The target was a HEAT repeat domain-containing protein.

Target sequence: MKLSEILNKDDKALFSVCLKVLGETEFNKVKAKAIAAALHCAKDSSELKKVNIARRAINSVLTAELKRKGITNWRQLLNK

Starting binder sequence: SEDRRRLREILRELREVERELEELIRRGEDVEEAERIRREVREAIRRVERVLESGEVSERTVRALIGLVRAYMFLVAVLQKSIIEIIREARQ

The predicted pose of the binder on its target:
Amino acid sequence: MKLSEILNKDDKALFSVCLKVLGETEFNKVKAKAIAAALHCAKDSSELKKVNIARRAINSVLTAELKRKGITNWRQLLNK
Amino acid sequence: SEDRRRLREILRELREVERELEELIRRGEDVEEAERIRREVREAIRRVERVLESGEVSERTVRALIGLVRAYMFLVAVLQKSIIEIIREARQ
């Protein structure tokens, strides 16, 4: 499996919205927080489920930050 | 065996991930996060190497290690310049 295949369209879309809403500096700070959370959650999980748990942890941190900025349905910013 | 072949492919993928992390660290972007992930990747490499040296390989072990590799690949992809390039195309 290649690195380009591990990020799905939803992952990329969420990151794009986060950059648009938060700006580059704040997105990088939130990204660091999300990585730390993903490492923590995945560490305590079964190895078979680690990628899904890591993805969920990233999604949770990013969507929580968007909600703090008043965006509850980030997908609407993609017009899809 | 096929399981040993899959483990060797896993090891090759982990080493590729390690190289990507080393490049991120060299560039100075997100170094602390890259270092955390690199430590985990290096531990995974040692684990795969030990399994290959032991001669005992099970499908359960291979599937567990595939899941682990995918988790680290995902985290590296979150950090990489490919994500930055996607973000750059969406800049205002």

All structures and outcomes described here were computed predictions, and none was confirmed by experiment.

## Step 1: Position 83

The first mutation, p.Ile83Pro, replaced an isoleucine in binder helix 4 that had no consistent target contact. The variant was predicted to bind better and became the running best. Pro83 rested against target Leu19 and Glu24, and the backbone of binder Leu79 gained a hydrogen bond to target Lys31. The rigid ring may have helped seat this end of the helix.

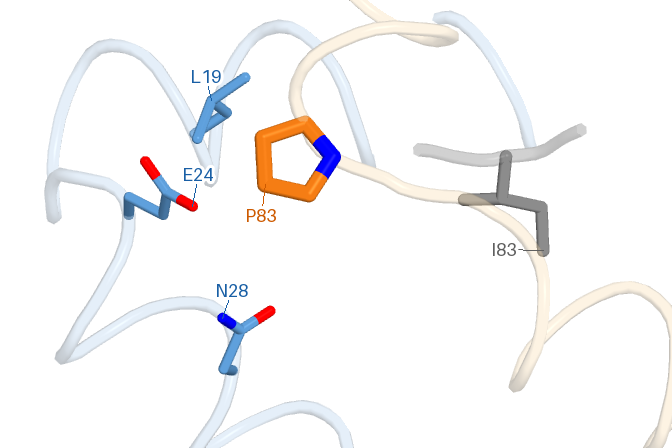
The p.Ile83Pro site near target Leu19, Glu24 and Asn28 (blue), with the old side chain (gray) overlaid on the pose of the new (orange). In every panel, a dashed line is a polar contact in that particular model; the text counts only contacts that most of the models share.

## Step 2: Positions 67, 68 and 83

In p.Gly67Lys + p.Leu68Arg + p.Pro83Ile, the helix 3 glycine had grazed target Glu47, the leucine had contacted target Lys50, and the proline reverted. This design was predicted to bind far more weakly. Lys67 and Ile83 only brushed the target, Arg68 found no stable partner, and backbone hydrogen bonds to target Lys31 disappeared. Removing the proline probably explained part of the loss.

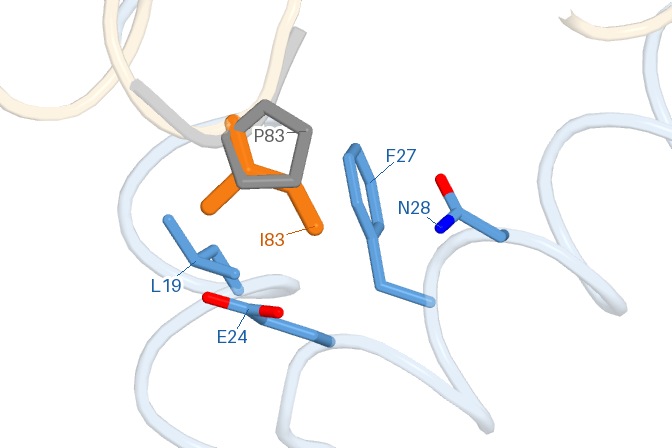
The p.Pro83Ile site with target Leu19, Glu24, Phe27 and Asn28.

## Step 3: Positions 80 and 86

The pair p.Gln80Met + p.Ile86Leu altered a helix 3 glutamine skimming target Leu3 and a helix 4 isoleucine against target Phe15, Ser16, Leu19 and Phe27. The result was a poorer predicted binder. Met80 remained peripheral and Leu86 lost target Ser16, so leucine's different branching may have fitted less well.

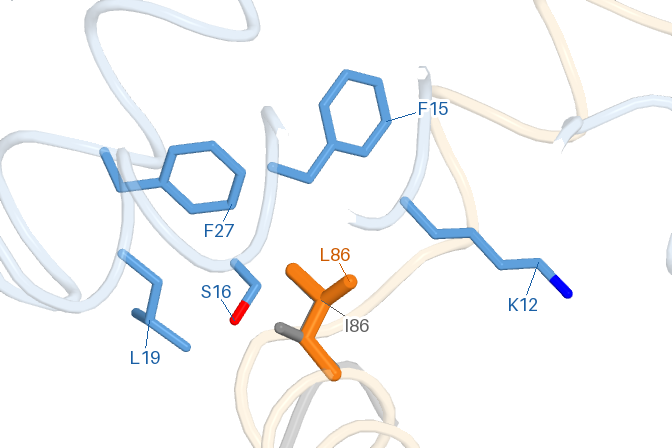
The p.Ile86Leu site with target Phe15, Ser16, Leu19 and Phe27.

## Step 4: Positions 40, 78 and 81

Next came p.Glu40Gln + p.Val78Asp + p.Lys81Ala. Glu40 in helix 2 had grazed target Leu39 and Lys43, and Val78 in helix 3 had met target Phe15, Lys31 and Ile35. Loop residue Lys81 had contacted target Leu7 and Phe15, its backbone bonding to target Lys31. The predicted loss was large, and the binder could not be placed reliably. Burying aspartate's charge among hydrophobic side chains was a plausible cause.

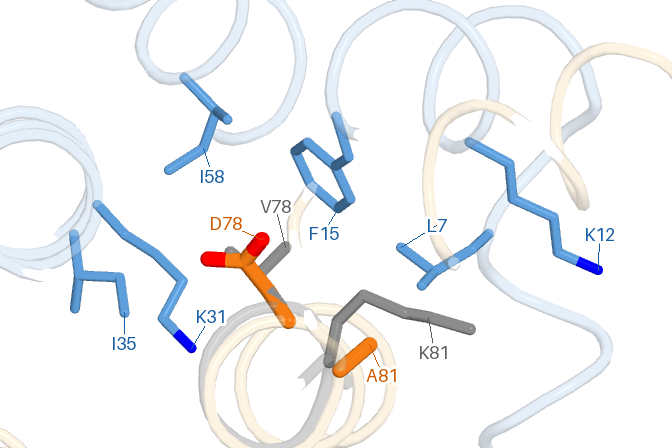
The mutations p.Val78Asp + p.Lys81Ala overlaid on the earlier pose, with target Leu7, Phe15, Lys31 and Ile35.

## Step 5: Positions 77, 78 and 83

The set p.Ala77Leu + p.Val78Ile + p.Pro83Gln changed a helix 3 alanine facing target Leu3 and Leu7, the same valine, and the proline beside target Leu19 and Glu24. It was predicted to bind far worse. No dependable arrangement emerged, leaving crowding in helix 3 and removal of the proline as unseparated possibilities.

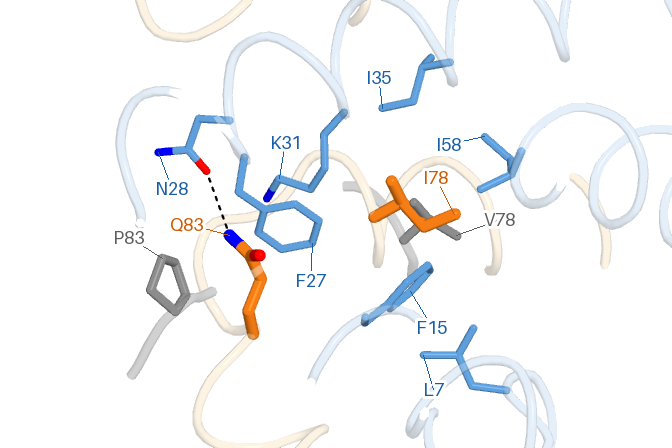
The p.Val78Ile + p.Pro83Gln sites with target Phe15, Phe27, Lys31 and Ile35.

## Step 6: Positions 37 and 70

With p.Ile37Trp + p.Arg70Phe, aromatic rings replaced a helix 2 isoleucine on target Leu39 and a helix 3 arginine lightly touching target Met1, Ile6 and Val51. A much poorer predicted binder resulted. Its placement was uncertain, so contacts offered no explanation.

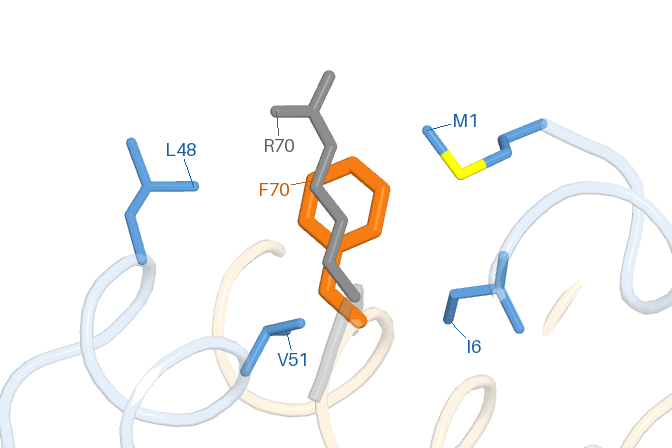
The p.Arg70Phe site with target Met1, Ile6, Leu48 and Val51.

## Step 7: Positions 64, 71 and 78

Helix 3 received p.Ala64Arg + p.Ala71Phe + p.Val78Leu. Ala64 had contacted target Glu47; Ala71, target Lys50 and Val51; and Val78, target Phe15, Lys31 and Ile35. The variant was predicted to bind far more tightly and became the running best.

In a shifted pose, Phe71 additionally reached target Leu39, Ala42 and Ala54. Leu78 met target Leu3, Phe15 and Ile35 and formed a backbone hydrogen bond to target Lys31, while Arg64 stayed against target Glu47. Fuller coverage of the hydrophobic surface probably helped, although no mutation was tested alone.

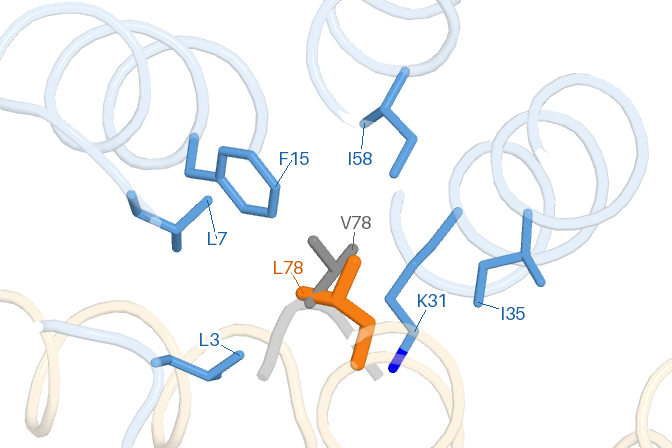
The p.Val78Leu site with target Leu3, Phe15, Lys31 and Ile35.

## Step 8: Positions 68, 70 and 77

Before p.Leu68Glu + p.Arg70Met + p.Ala77Trp, Leu68 lay against target Glu47 and Lys50, Arg70 made only glancing contacts, and Ala77 met target Leu3. A large predicted loss followed. Met70 engaged target Met1 and Ile6, and Trp77 covered target Leu3, Ser4 and Leu7. However, Glu68 scarcely reached target Glu47, which lost its salt bridge with binder Arg47. Repulsion between the glutamates may have outweighed the added packing.

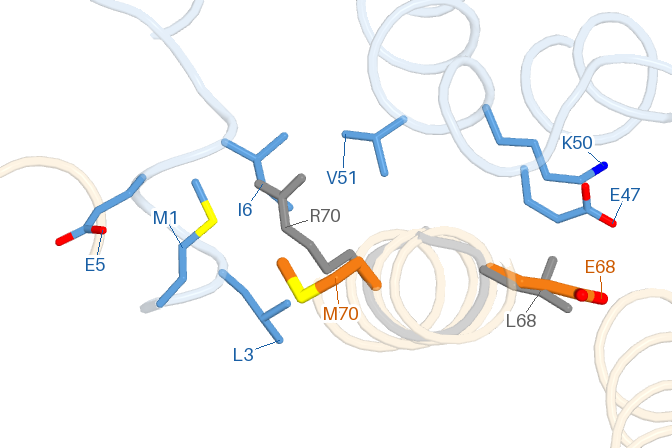
The p.Leu68Glu + p.Arg70Met sites with target Met1, Ile6, Glu47 and Lys50.

## Step 9: Position 71

The single mutation p.Phe71Trp enlarged the ring lying among target Leu39, Ala42, Lys50, Val51 and Ala54. The design was predicted to bind much more weakly. Of those partners, Trp71 retained only Val51 and Ala54, suggesting that the indole was too bulky to sit where phenylalanine had.

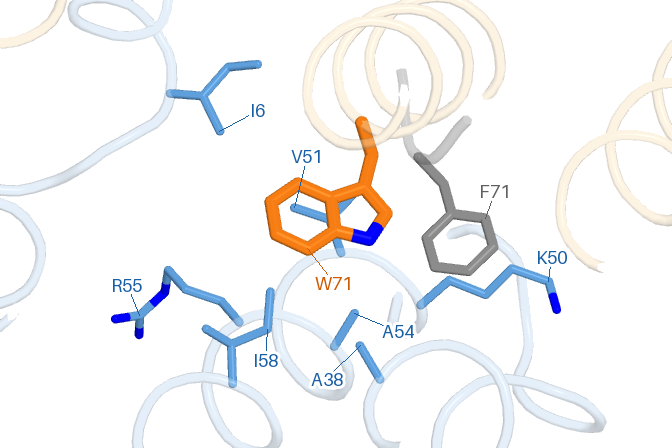
The p.Phe71Trp site with target Lys50, Val51 and Ala54.

## Step 10: Positions 68 and 87

In p.Leu68Asn + p.Ile87Leu, the leucine on target Glu47 and Lys50 changed alongside a helix 4 isoleucine on target Phe15, Ser16 and Leu19. The variant was predicted to bind worse. The pose moved, Asn68 merely grazed target Lys50, Leu87 kept only target Leu19, and binder Arg47 lost its salt bridge. Thinner packing at either site could have contributed.

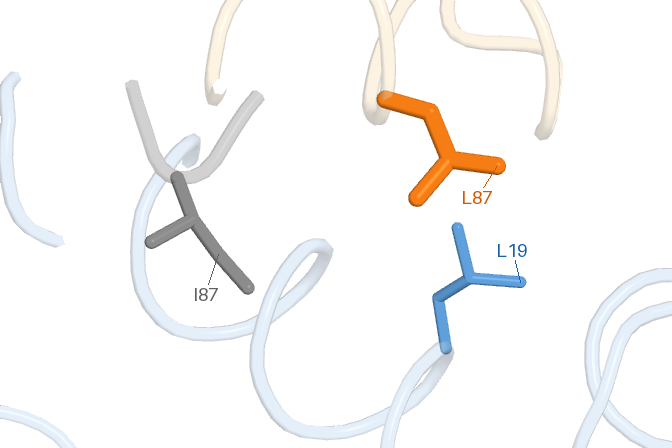
The p.Ile87Leu site with target Leu19, the old binder overlaid on the new pose.

## Step 11: Positions 37, 68 and 84

The combination p.Ile37Val + p.Leu68Arg + p.Ile84Val replaced that leucine again and shortened isoleucines contacting target Leu39 (position 37) and skimming target Leu19 and Glu24 (position 84). It gave a far poorer predicted binder. The valines kept similar contacts, while Arg68 formed a salt bridge with target Glu47 and binder Arg47 lost its own. The new ion pair may simply have displaced the old.

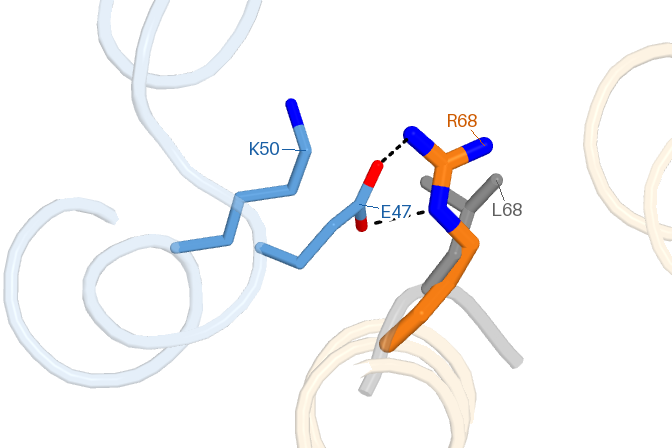
The p.Leu68Arg site with target Glu47 and Lys50.

## Step 12: Positions 64 and 89

The pair p.Arg64Ala + p.Glu89Asp reverted the arginine on target Glu47 and shortened a helix 4 glutamate brushing target Leu3 and Ser4. Predicted binding was essentially unchanged, and the running best stood. Ala64 still met target Glu47 and Asp89 stayed marginal, suggesting that Arg64 had added little in step 7.

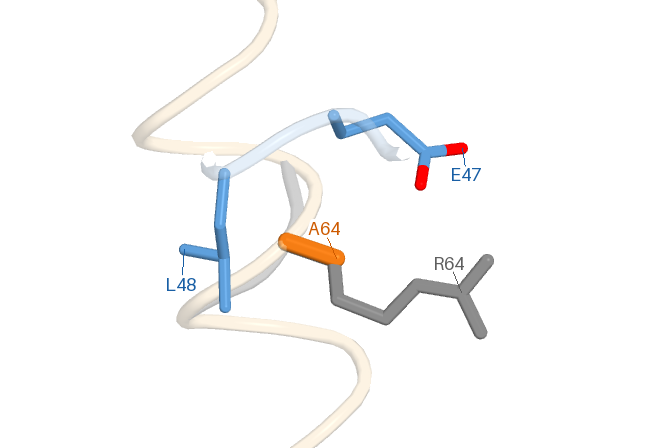
The p.Arg64Ala site with target Glu47 and Leu48.

## Step 13: Positions 47 and 79

With p.Arg47Met + p.Leu79Ile, the helix 2 arginine paired with target Glu47 was replaced, as was a helix 3 leucine on target Ile35. The outcome was a predicted loss. Met47 had no lasting contact, Ile79 traded its packing for a backbone hydrogen bond to target Lys31, and in the altered pose binder Phe71 left target Leu39. The salt bridge may have helped orient the binder.

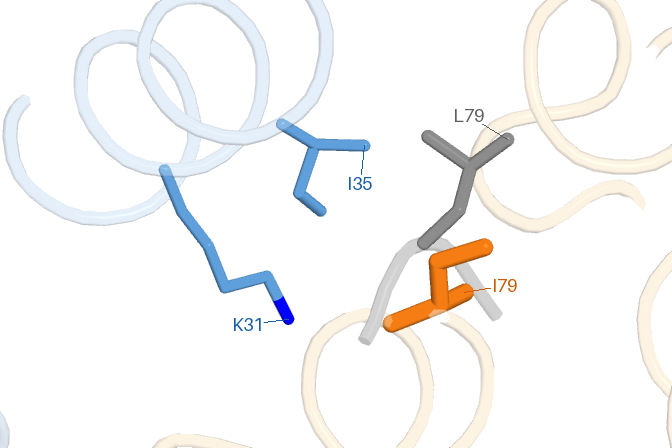
The p.Leu79Ile site with target Lys31 and Ile35.

## Step 14: Positions 78, 79 and 87

The set p.Leu78Tyr + p.Leu79Phe + p.Ile87Asp altered both leucines on target Ile35 and the isoleucine on target Phe15, Ser16 and Leu19. It was predicted to bind far worse. Tyr78 met target Leu7, Phe15 and Ile58, Phe79 stayed on target Ile35, and Asp87 offered only a hydrogen bond to target Ser16. Charge beside a hydrophobic patch, or the added aromatic bulk, may have been costly.

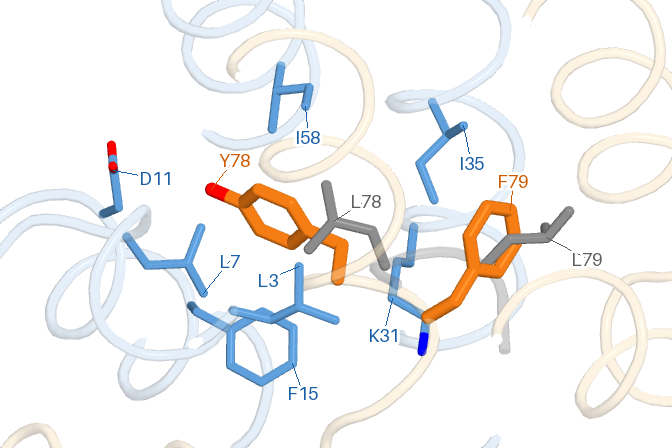
The p.Leu78Tyr + p.Leu79Phe sites with target Leu7, Phe15, Ile35 and Ile58.

## Step 15: Positions 68, 75 and 89

In p.Leu68Ala + p.Leu75Ala + p.Glu89Lys, helix 3 leucines on target Glu47 and Lys50 (position 68) and target Leu39 (position 75) were truncated, and a peripheral charge was reversed. The predicted loss was large. No reliable complex was obtained, perhaps because too much hydrophobic surface had been removed.

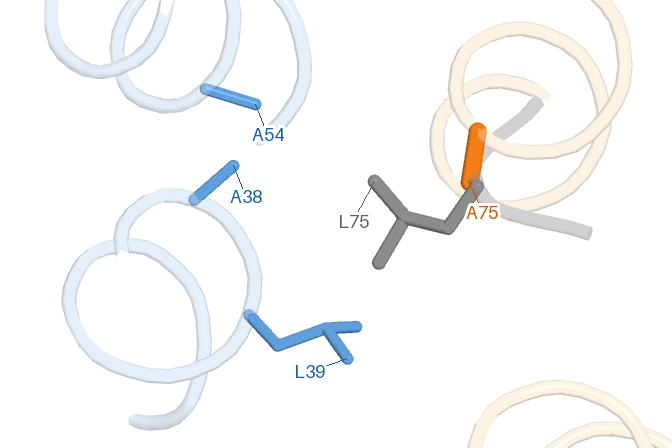
The p.Leu75Ala site with target Ala38, Leu39 and Ala54.

## Step 16: Position 40

On its own, p.Glu40Phe replaced the helix 2 glutamate grazing target Leu39. This variant was predicted to bind far more weakly. Phe40 settled against that leucine, but binder Phe74 and Ile86 lost target Leu3, and Pro83 lost target Asn28. The local contact seemingly came at the expense of packing elsewhere.

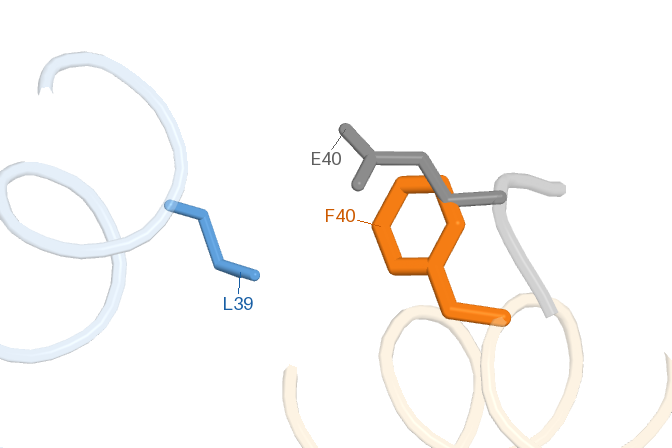
The p.Glu40Phe site with target Leu39.

## Step 17: Positions 73 and 91

The pair p.Met73Gln + p.Arg91Ser changed a helix 3 methionine on target Met1 and a helix 4 arginine without a regular partner. The design was a better predicted binder and became the running best. Gln73 kept target Met1, and Ser91 hydrogen-bonded to target Lys12. Binder Ala90 reached target Leu7, and the Gln92 backbone bonded to target Ser4. Removing a positive charge near target Lys12 may have let the binder's tail settle, though neither mutation was isolated.

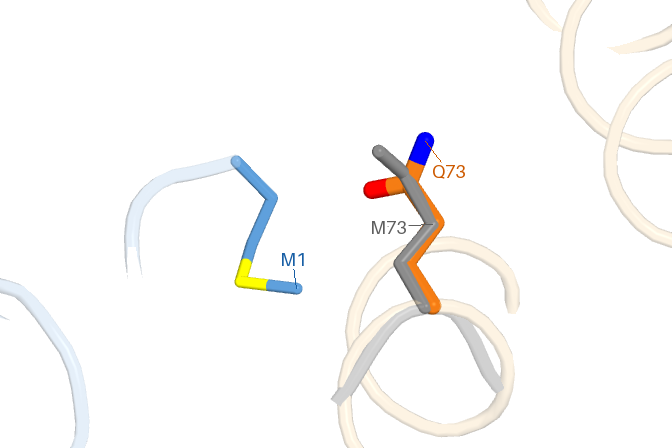
The p.Met73Gln site with target Met1.

## Step 18: Positions 16, 89 and 90

Before p.Glu16Arg + p.Glu89Asp + p.Ala90Ile, Glu16 in helix 1 had no persistent contact, Glu89 met target Leu3, and Ala90 met target Leu7 and Lys12. The variant was predicted to bind about equally well and was not retained. Contacts at these positions were unchanged, suggesting some tolerance there.

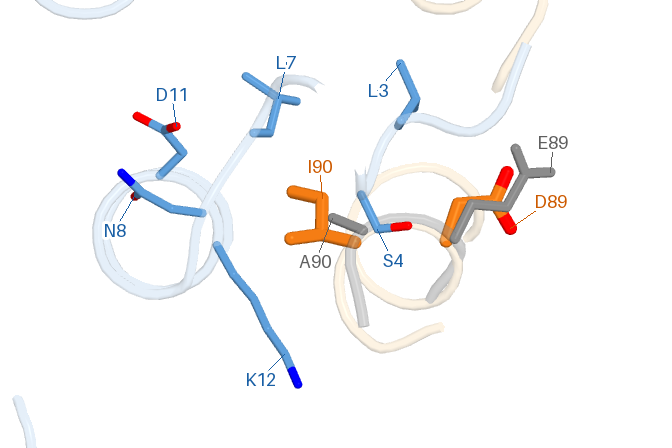
The p.Glu89Asp + p.Ala90Ile sites with target Leu3, Leu7 and Lys12.

## The resulting design

The overall best came from step 17 and carried p.Ala64Arg + p.Ala71Phe + p.Met73Gln + p.Val78Leu + p.Ile83Pro + p.Arg91Ser. It was predicted to bind far better than the starting design, with a confidently modelled interface.

Final binder sequence: SEDRRRLREILRELREVERELEELIRRGEDVEEAERIRREVREAIRRVERVLESGEVSERTVRRLIGLVRFYQFLVALLQKSPIEIIREASQ

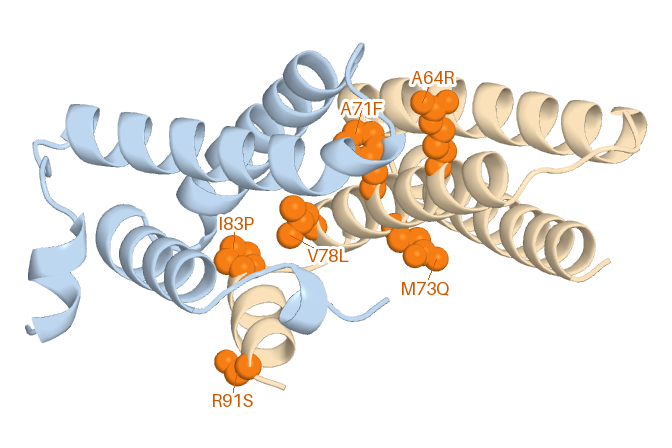
The final complex, with the target pale blue, the binder pale orange and side chains that differ from the start as orange spheres.

The predictions favored a closely fitted hydrophobic face on binder helix 3. Phe71 lay among target Leu39, Ala42, Val51 and Ala54, and the never-mutated Phe74 covered target Leu3, Ile6, Leu7 and Ile58. Leucines at 68, 75, 78 and 79 completed the face. In helix 4, they favored proline at 83 and isoleucines at 86 and 87, along the target surface from Phe15 to Asn28. Polar contacts bordered this core: binder Arg47 with target Glu47, the binder backbone with target Lys31, and the small Ser91 with target Lys12.

The clearest things to avoid were tryptophan at 71 and phenylalanine at 40, each a large predicted loss on its own. The predictions also disfavored designs with aspartate at 78 or 87, and every design that replaced Leu68 or lost the Arg47 salt bridge, although all of these carried several mutations.